# Designing a minibinder against a PemK/MazF family toxin

An arginine with a long, charged side chain marks one loop of this type II toxin-antitoxin toxin from Eubacteriales. Beside the loop, strands offer a tyrosine, another arginine and several hydrophobic residues.

Target sequence: MVELKDGTLELTRGTVVYVRNENASGHVVNGIHPAVVIQNDIGNKYSPTVIVAFLTSKVKRLDMKTHVVLQNYDNLRVSVVKTEQMATIDKRDILSVVEKLRLEDMARVDVAVRVSLGLGVN

Starting binder, 69 residues: QLPNYPGKLPRTKEEIEELLKAIAEYYGLPVEELREIIERNPEPAELFDKLIEKGIPSPDAIFVIMAVD

The two are predicted to dock like this:
């Protein structure tokens, strides 16, 4: 379990966080939103930033290869990872760590990330 | 941080009320004031800021926001 304190942050890939987007653009993700860390763990340890994919509670039609449905978590309602909605987030904008994804869900996220980025799926 | 809430998200009205009472007691806030803050600030970012102002640290404020969503 990763603890969040004053920018002293220990995160791992597959961790679900709540982030504040204070970017002035205002069009895409404004306010407080859940996201999953998809950055490698060396970056998670040493970088001042992390790469995430945003979650939504809106479970819509689900034929998208870039989306992963998450369910049966103690600290997360049914949610969808939208891997096409990636962002680089300053660690100081992470407000809380709330869950860690199970390995099978993270494997699906890995596939969906590759689809979102136009990489091969082997 | 909360003695009786090891990170499991409350799902029923009774569980949510228990969370609110625990938070209010732990941080020295009347529970009715906490309920009023939640009612008056339905947007997560505004609610978060208000909870921080009242001395509730970030992880607990997010937990309240998740619970009452």
């Amino acid at each position: 379990m990763v603890e969040l304190k004053d920018g002293t942050l220990e995160l791992t890939r597959g961790t679900v966080v709540y982030v504040r987007n204070e970017n002035a653009s205002g069009h895409v993700v404004n306010g407080i939103h859940p996201a999953v860390v998809i950055q490698n763990d060396i970056g998670n340890k040493y970088s001042p930033t992390v790469i995430v994919a945003f979650l939504t509670s809106k479970v819509k039609r689900l034929d998208m290869k870039t989306h992963v449905v998450l369910q049966n978590y103690d600290n997360l309602r049914v949610s969808v990872v939208k891997t096409e909605q990636m962002a680089t987030i300053d660690k100081r904008d992470i407000l809380s760590v709330v869950e860690k994804l199970r390995l099978e869900d993270m494997a699906r996220v890995d596939v969906a990330v590759r689809v979102s980025l136009g990489l091969g799926v082997n | 941080q909360l003695p009786n809430y090891p990170g499991k998200l409350p799902r029923t009205k009774e569980e949510i009320e228990e969370l609110l009472k625990a938070i209010a007691e732990y941080y020295g806030l009347p529970v009715e004031e906490l309920r009023e803050i939640i009612e008056r600030n339905p947007e997560p970012a505004e609610l978060f800021d208000k909870l921080i102002e009242k001395g509730i640290p970030s992880p607990d404020a997010i937990f309240v926001i998740m619970a009452v969503d």

All structures and changes in binding here come from calculation, not experiment. Each step is compared with the parent sequence, the best design up to that point.

## Step 1: R11K

Can lysine stand in for the binder's loop residue Arg11?

R11K brings a large predicted loss. Arg11 hydrogen-bonds to the backbone of target Tyr73 and Asp74, despite the like charge of nearby Arg77. The variant cannot be placed reliably, but lysine probably fails to match the reach and branched donor group of arginine.

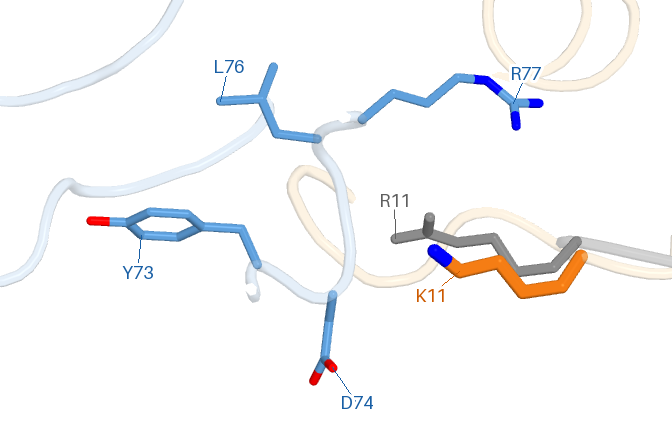
R11K, overlaid on the parent's pose near target Tyr73, Asp74 and Arg77, with the old side chain gray, the new one orange and target residues blue. In every panel, a dashed line is a polar contact in that particular model; some don't hold up in repeat predictions, and the text doesn't count them.

## Step 2: K8I and R11K

What happens when R11K is paired with K8I in the same loop?

The calculation disfavors the pair. Binder Lys8 rests against target Asp74, so isoleucine removes a positive charge near an acid. The loss is milder than with R11K alone, but the pose is again uncertain and contacts cannot say why.

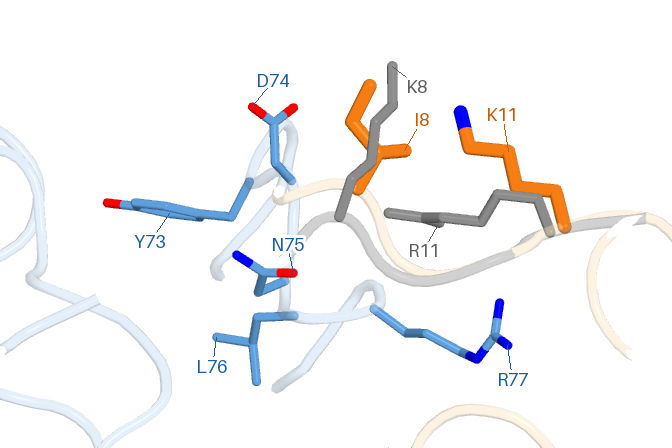
K8I and R11K beside the target loop from Tyr73 to Arg77.

## Step 3: A45E and S58M

How do A45E in helix 3 and S58M in helix 4 fare?

They are strongly disfavored by the calculation. Binder Ala45 lies against target Ile32, while Ser58 hydrogen-bonds to the Leu95 backbone. No dependable pose emerges; a charge beside Ile32 or the missing hydroxyl could be responsible.

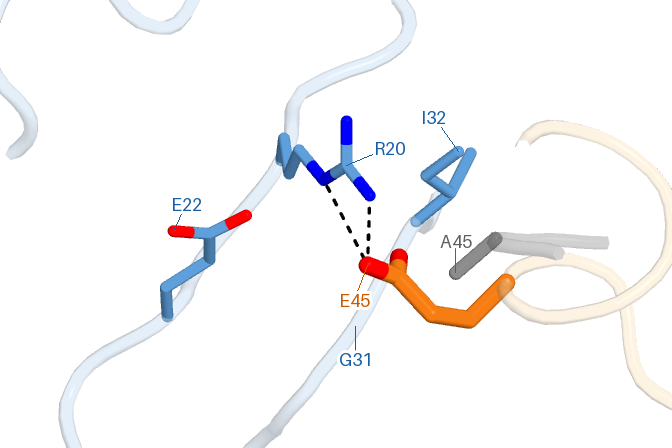
A45E near target Arg20, Glu22 and Ile32.

## Step 4: K8R and P59Q

What comes of K8R together with P59Q in helix 4?

The result is a predicted gain. Binder Pro59 only grazes target Leu95 and Ser96, whereas Gln59 hydrogen-bonds to the Val97 backbone. Arg8 keeps its charge but sits more loosely against Asp74. The new bond may help, though neither substitution is isolated. Both carry forward.

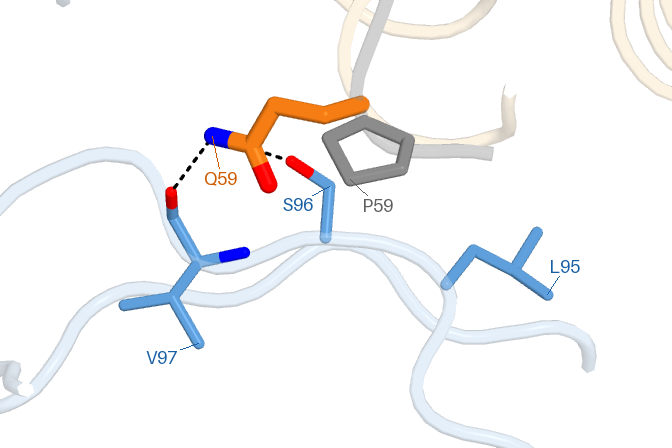
P59Q beside target Leu95, Ser96 and Val97.

## Step 5: G7Q and L9I

Do the loop substitutions G7Q and L9I make a difference?

Predicted binding is essentially unchanged. Binder Gln7, like glycine, stays at the fringe near target Asn75. Ile9 keeps leucine's backbone bond to Asp74 and its contact with Asn75 and Arg77, adding Leu76. The parent sequence stays.

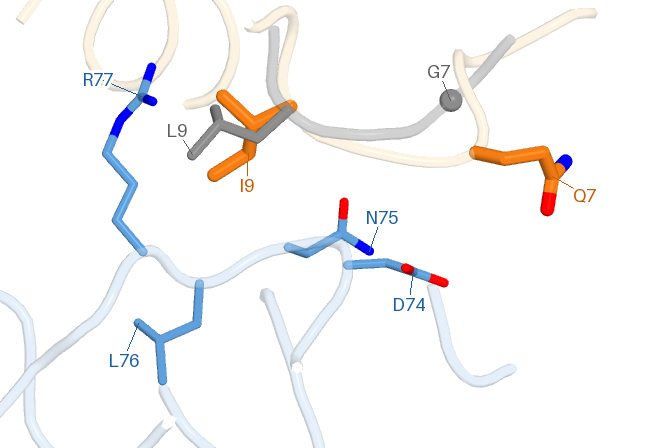
G7Q and L9I along target Asp74 to Arg77.

## Step 6: M66Q and D69E

What about M66Q in helix 4, with D69E at the binder's tail?

The calculation favors them, and both are kept. Gln66 lies against target Tyr18 and Val98 as methionine did, while adding a hydrogen bond to the Asn75 backbone and one from its own backbone to Arg77. Residue 69 shifts its light contact from Arg77 to Tyr18, and binder Leu9 meets Leu76. The added bonds plausibly contribute.

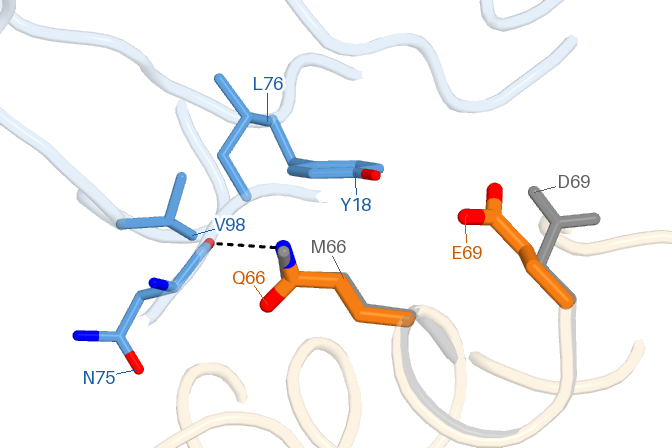
M66Q and D69E with target Tyr18, Asn75 and Val98.

## Step 7: L9Y and S58Y

How does the binder respond to L9Y and S58Y?

A large loss is predicted. Tyr9 retains the backbone bond to target Asp74 but gives up the bond to Asn75 and contact with Leu76. Tyr58 trades serine's hydrogen bond for contact with Lys5, Asp6 and Leu95. Binder Pro10 and Ala67 lose backbone bonds to Arg77, although Glu69 gains a salt bridge there. The bulky rings may unseat the binder.

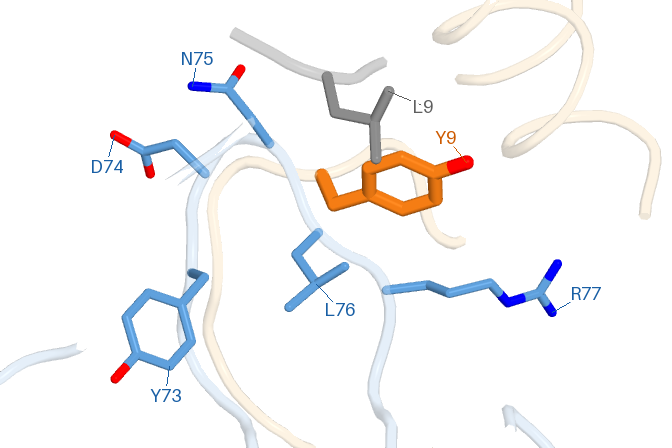
L9Y against target Tyr73 to Arg77.

## Step 8: R8H and E69P

What follows from R8H and E69P?

This pair is disfavored by the calculation. His8 settles against target Asp74, while Pro69 loses the light contact with Tyr18. Binder Leu9 and Gln66 lose hydrogen bonds to Asn75, and Arg11 its bond to Tyr73, suggesting a looser hold on the target loop.

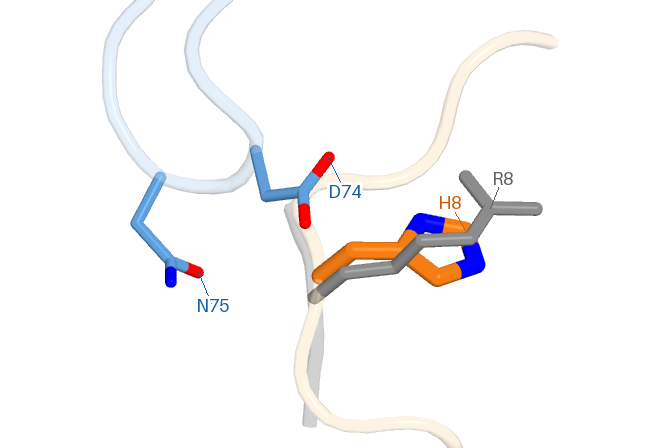
R8H near target Asp74 and Asn75.

## Step 9: I62Y

How does I62Y, in helix 4, turn out?

It produces a large predicted loss. Binder Ile62 nestles against target Tyr18, Leu95 and Ser96. Tyrosine leaves the pose unresolved, probably because its long, polar-tipped ring does not fit there.

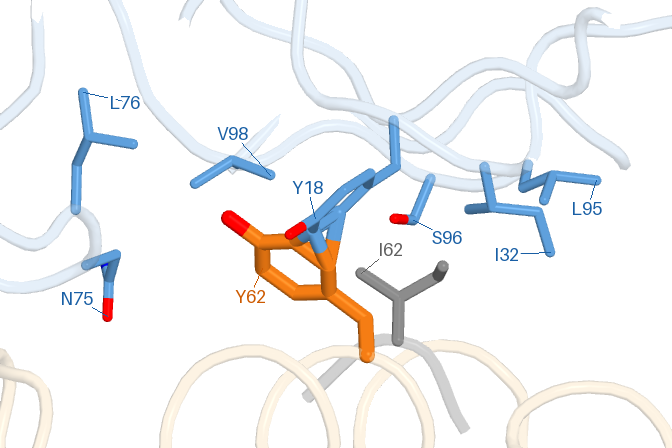
I62Y among target Tyr18, Leu95, Ser96 and Val98.

## Step 10: F63R

And F63R, at the next position?

Here the calculation shows a gain, and Arg63 joins the parent sequence. Phenylalanine only brushes target Asn75, whereas arginine hydrogen-bonds to it, so a donor seems to suit this polar loop. Binder Arg8 also closes on Asp74, although Leu9 loses its Asn75 bond and Leu76 contact.

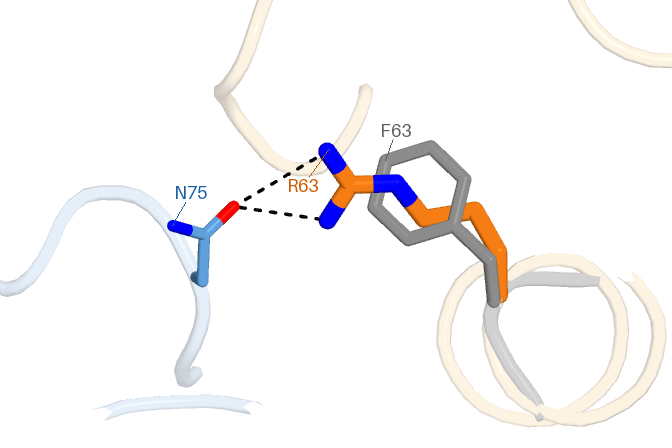
F63R beside target Asn75.

## Step 11: R8H and S58Q

What does R8H do alongside S58Q?

Together they give a predicted loss. His8 contacts target Asp74 as arginine does, and Gln58 keeps serine's bond to the Leu95 backbone while also leaning on that residue. The contacts do not explain the outcome.

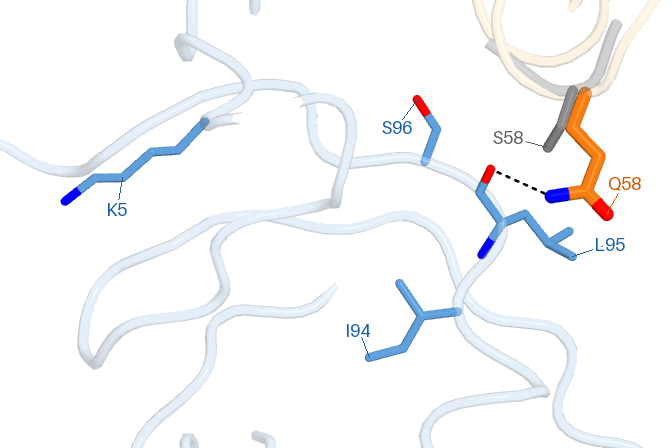
S58Q near target Lys5, Leu95 and Ser96.

## Step 12: F48H

Does F48H suit helix 3?

The calculation disfavors it. Binder His48 preserves phenylalanine's contact with target Ile32 and Leu95 and adds a hydrogen bond to Arg20, but Ser58 loses its bond to Leu95. A smaller, more polar ring probably covers this hydrophobic patch less well.

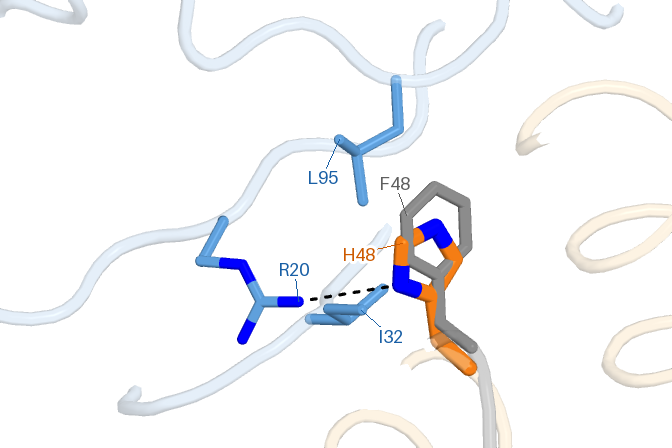
F48H with target Arg20, Ile32 and Leu95.

## Step 13: S58L and E69K

Where do S58L and E69K lead?

They lead to a large predicted loss. In the parent sequence, Ser58 hydrogen-bonds to the backbone of target Leu95, and Glu69 now bonds to Tyr18. Leucine has no hydroxyl, and lysine reverses the charge near Arg77. With no trustworthy pose, either could be responsible.

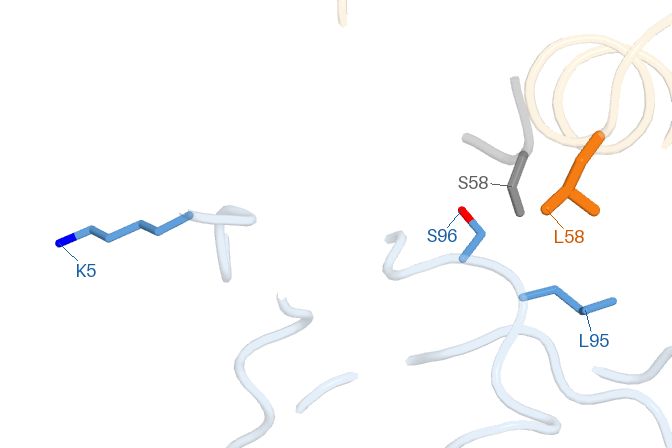
S58L near target Lys5, Leu95 and Ser96.

## Step 14: F48Y and Q66M

What is the effect of F48Y with Q66M?

Predicted binding holds about level, and the parent sequence stays. Binder Tyr48 still covers target Ile32 and Leu95. Met66 keeps Tyr18, Val98 and the backbone bond to Arg77, but residues 63 and 66 both lose their bonds to Asn75. Those bonds may be dispensable, unless tyrosine compensates.

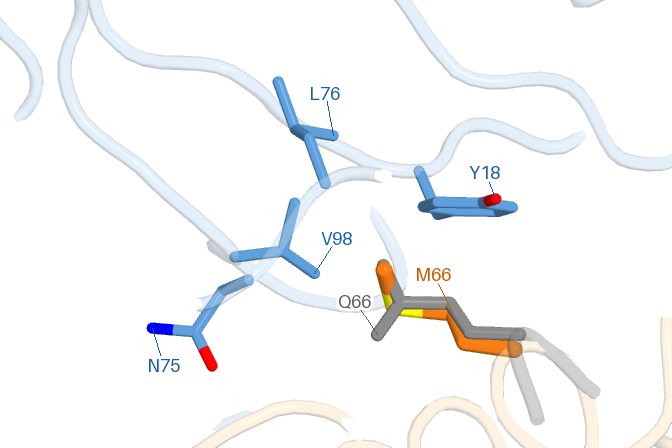
Q66M among target Tyr18, Asn75 and Val98.

## Step 15: Q59L and R63K

How do Q59L and R63K fare in helix 4?

The calculation strongly disfavors them. Leu59, like glutamine in this parent, only skims the target strand, and Lys63 loses arginine's bond to Asn75. Binder Arg11 also lets go of Tyr73, and Ile62 of Leu95, despite a new Glu69 salt bridge to Arg77. This wider loosening may explain the result.

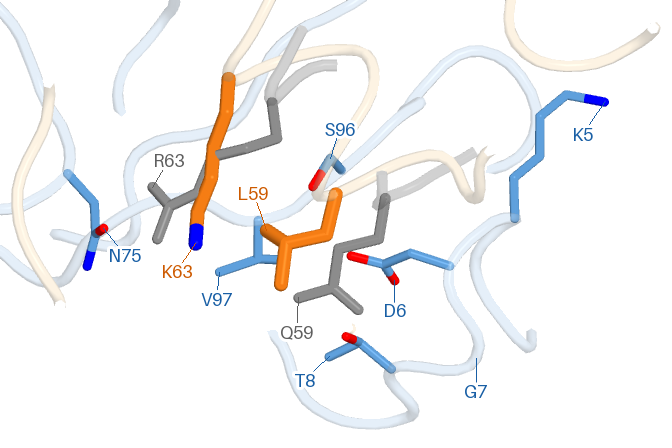
Q59L and R63K with target Asn75, Ser96 and Val97.

## Step 16: F48R

What happens with F48R?

A large loss is predicted, with no reliable pose. Binder Phe48 covers target Ile32 and Leu95; arginine would put a charge on that hydrophobic patch, near the positive Arg20, which probably makes it a poor match.

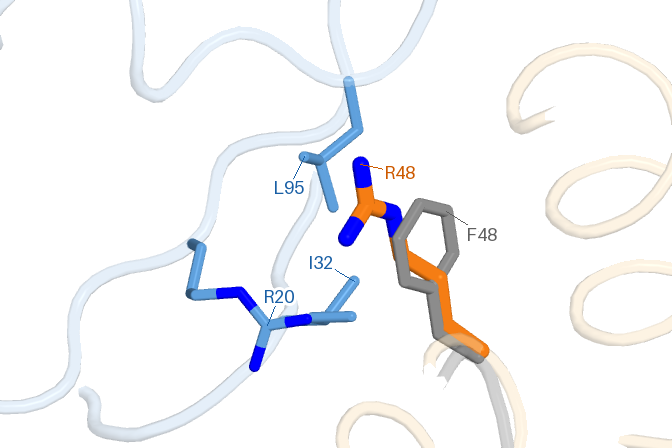
F48R, overlaid on the parent's pose near target Arg20, Ile32 and Leu95.

## The resulting design

The best design comes from step 10 and carries K8R, P59Q, F63R, M66Q and D69E. It has a confidently modelled interface and a large predicted gain over the start.

Final sequence: QLPNYPGRLPRTKEEIEELLKAIAEYYGLPVEELREIIERNPEPAELFDKLIEKGIPSQDAIRVIQAVE

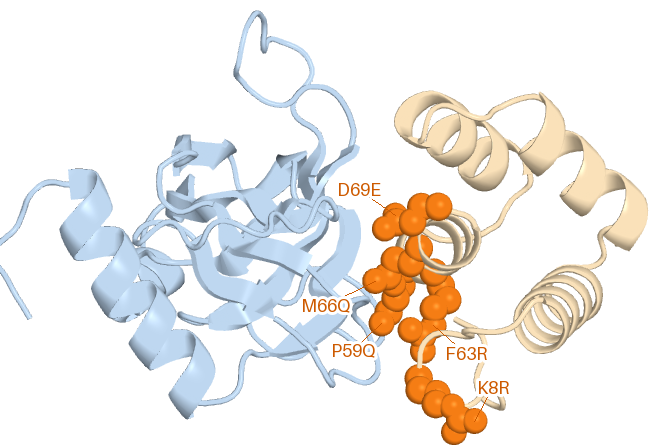
The final complex, with the target pale blue, the binder pale orange and side chains that differ from the start as orange spheres.

## What does this target want from a binder?

On the target's strands, the predictions favor hydrophobic cover: phenylalanine, or perhaps tyrosine, at binder position 48 over Ile32 and Leu95, and isoleucine at 62 against Tyr18 and Leu95. Ala45 and the salt bridge from binder Asp49 to target Arg20 persist alongside. Serine looks safest at 58, although its replacements are all tested in pairs.

At the target loop, the predictions favor hydrogen bonding, with arginine at binder positions 11 and 63 and a backbone bond from Leu9 to Asp74. Glutamine or methionine at 66 covers Tyr18 and Val98. Arg8, Gln59 and Glu69 belong to favored pairs, with their individual worth unresolved.

The clearest choices to avoid, by these predictions, are lysine at 11, tyrosine at 62, and histidine or arginine at 48.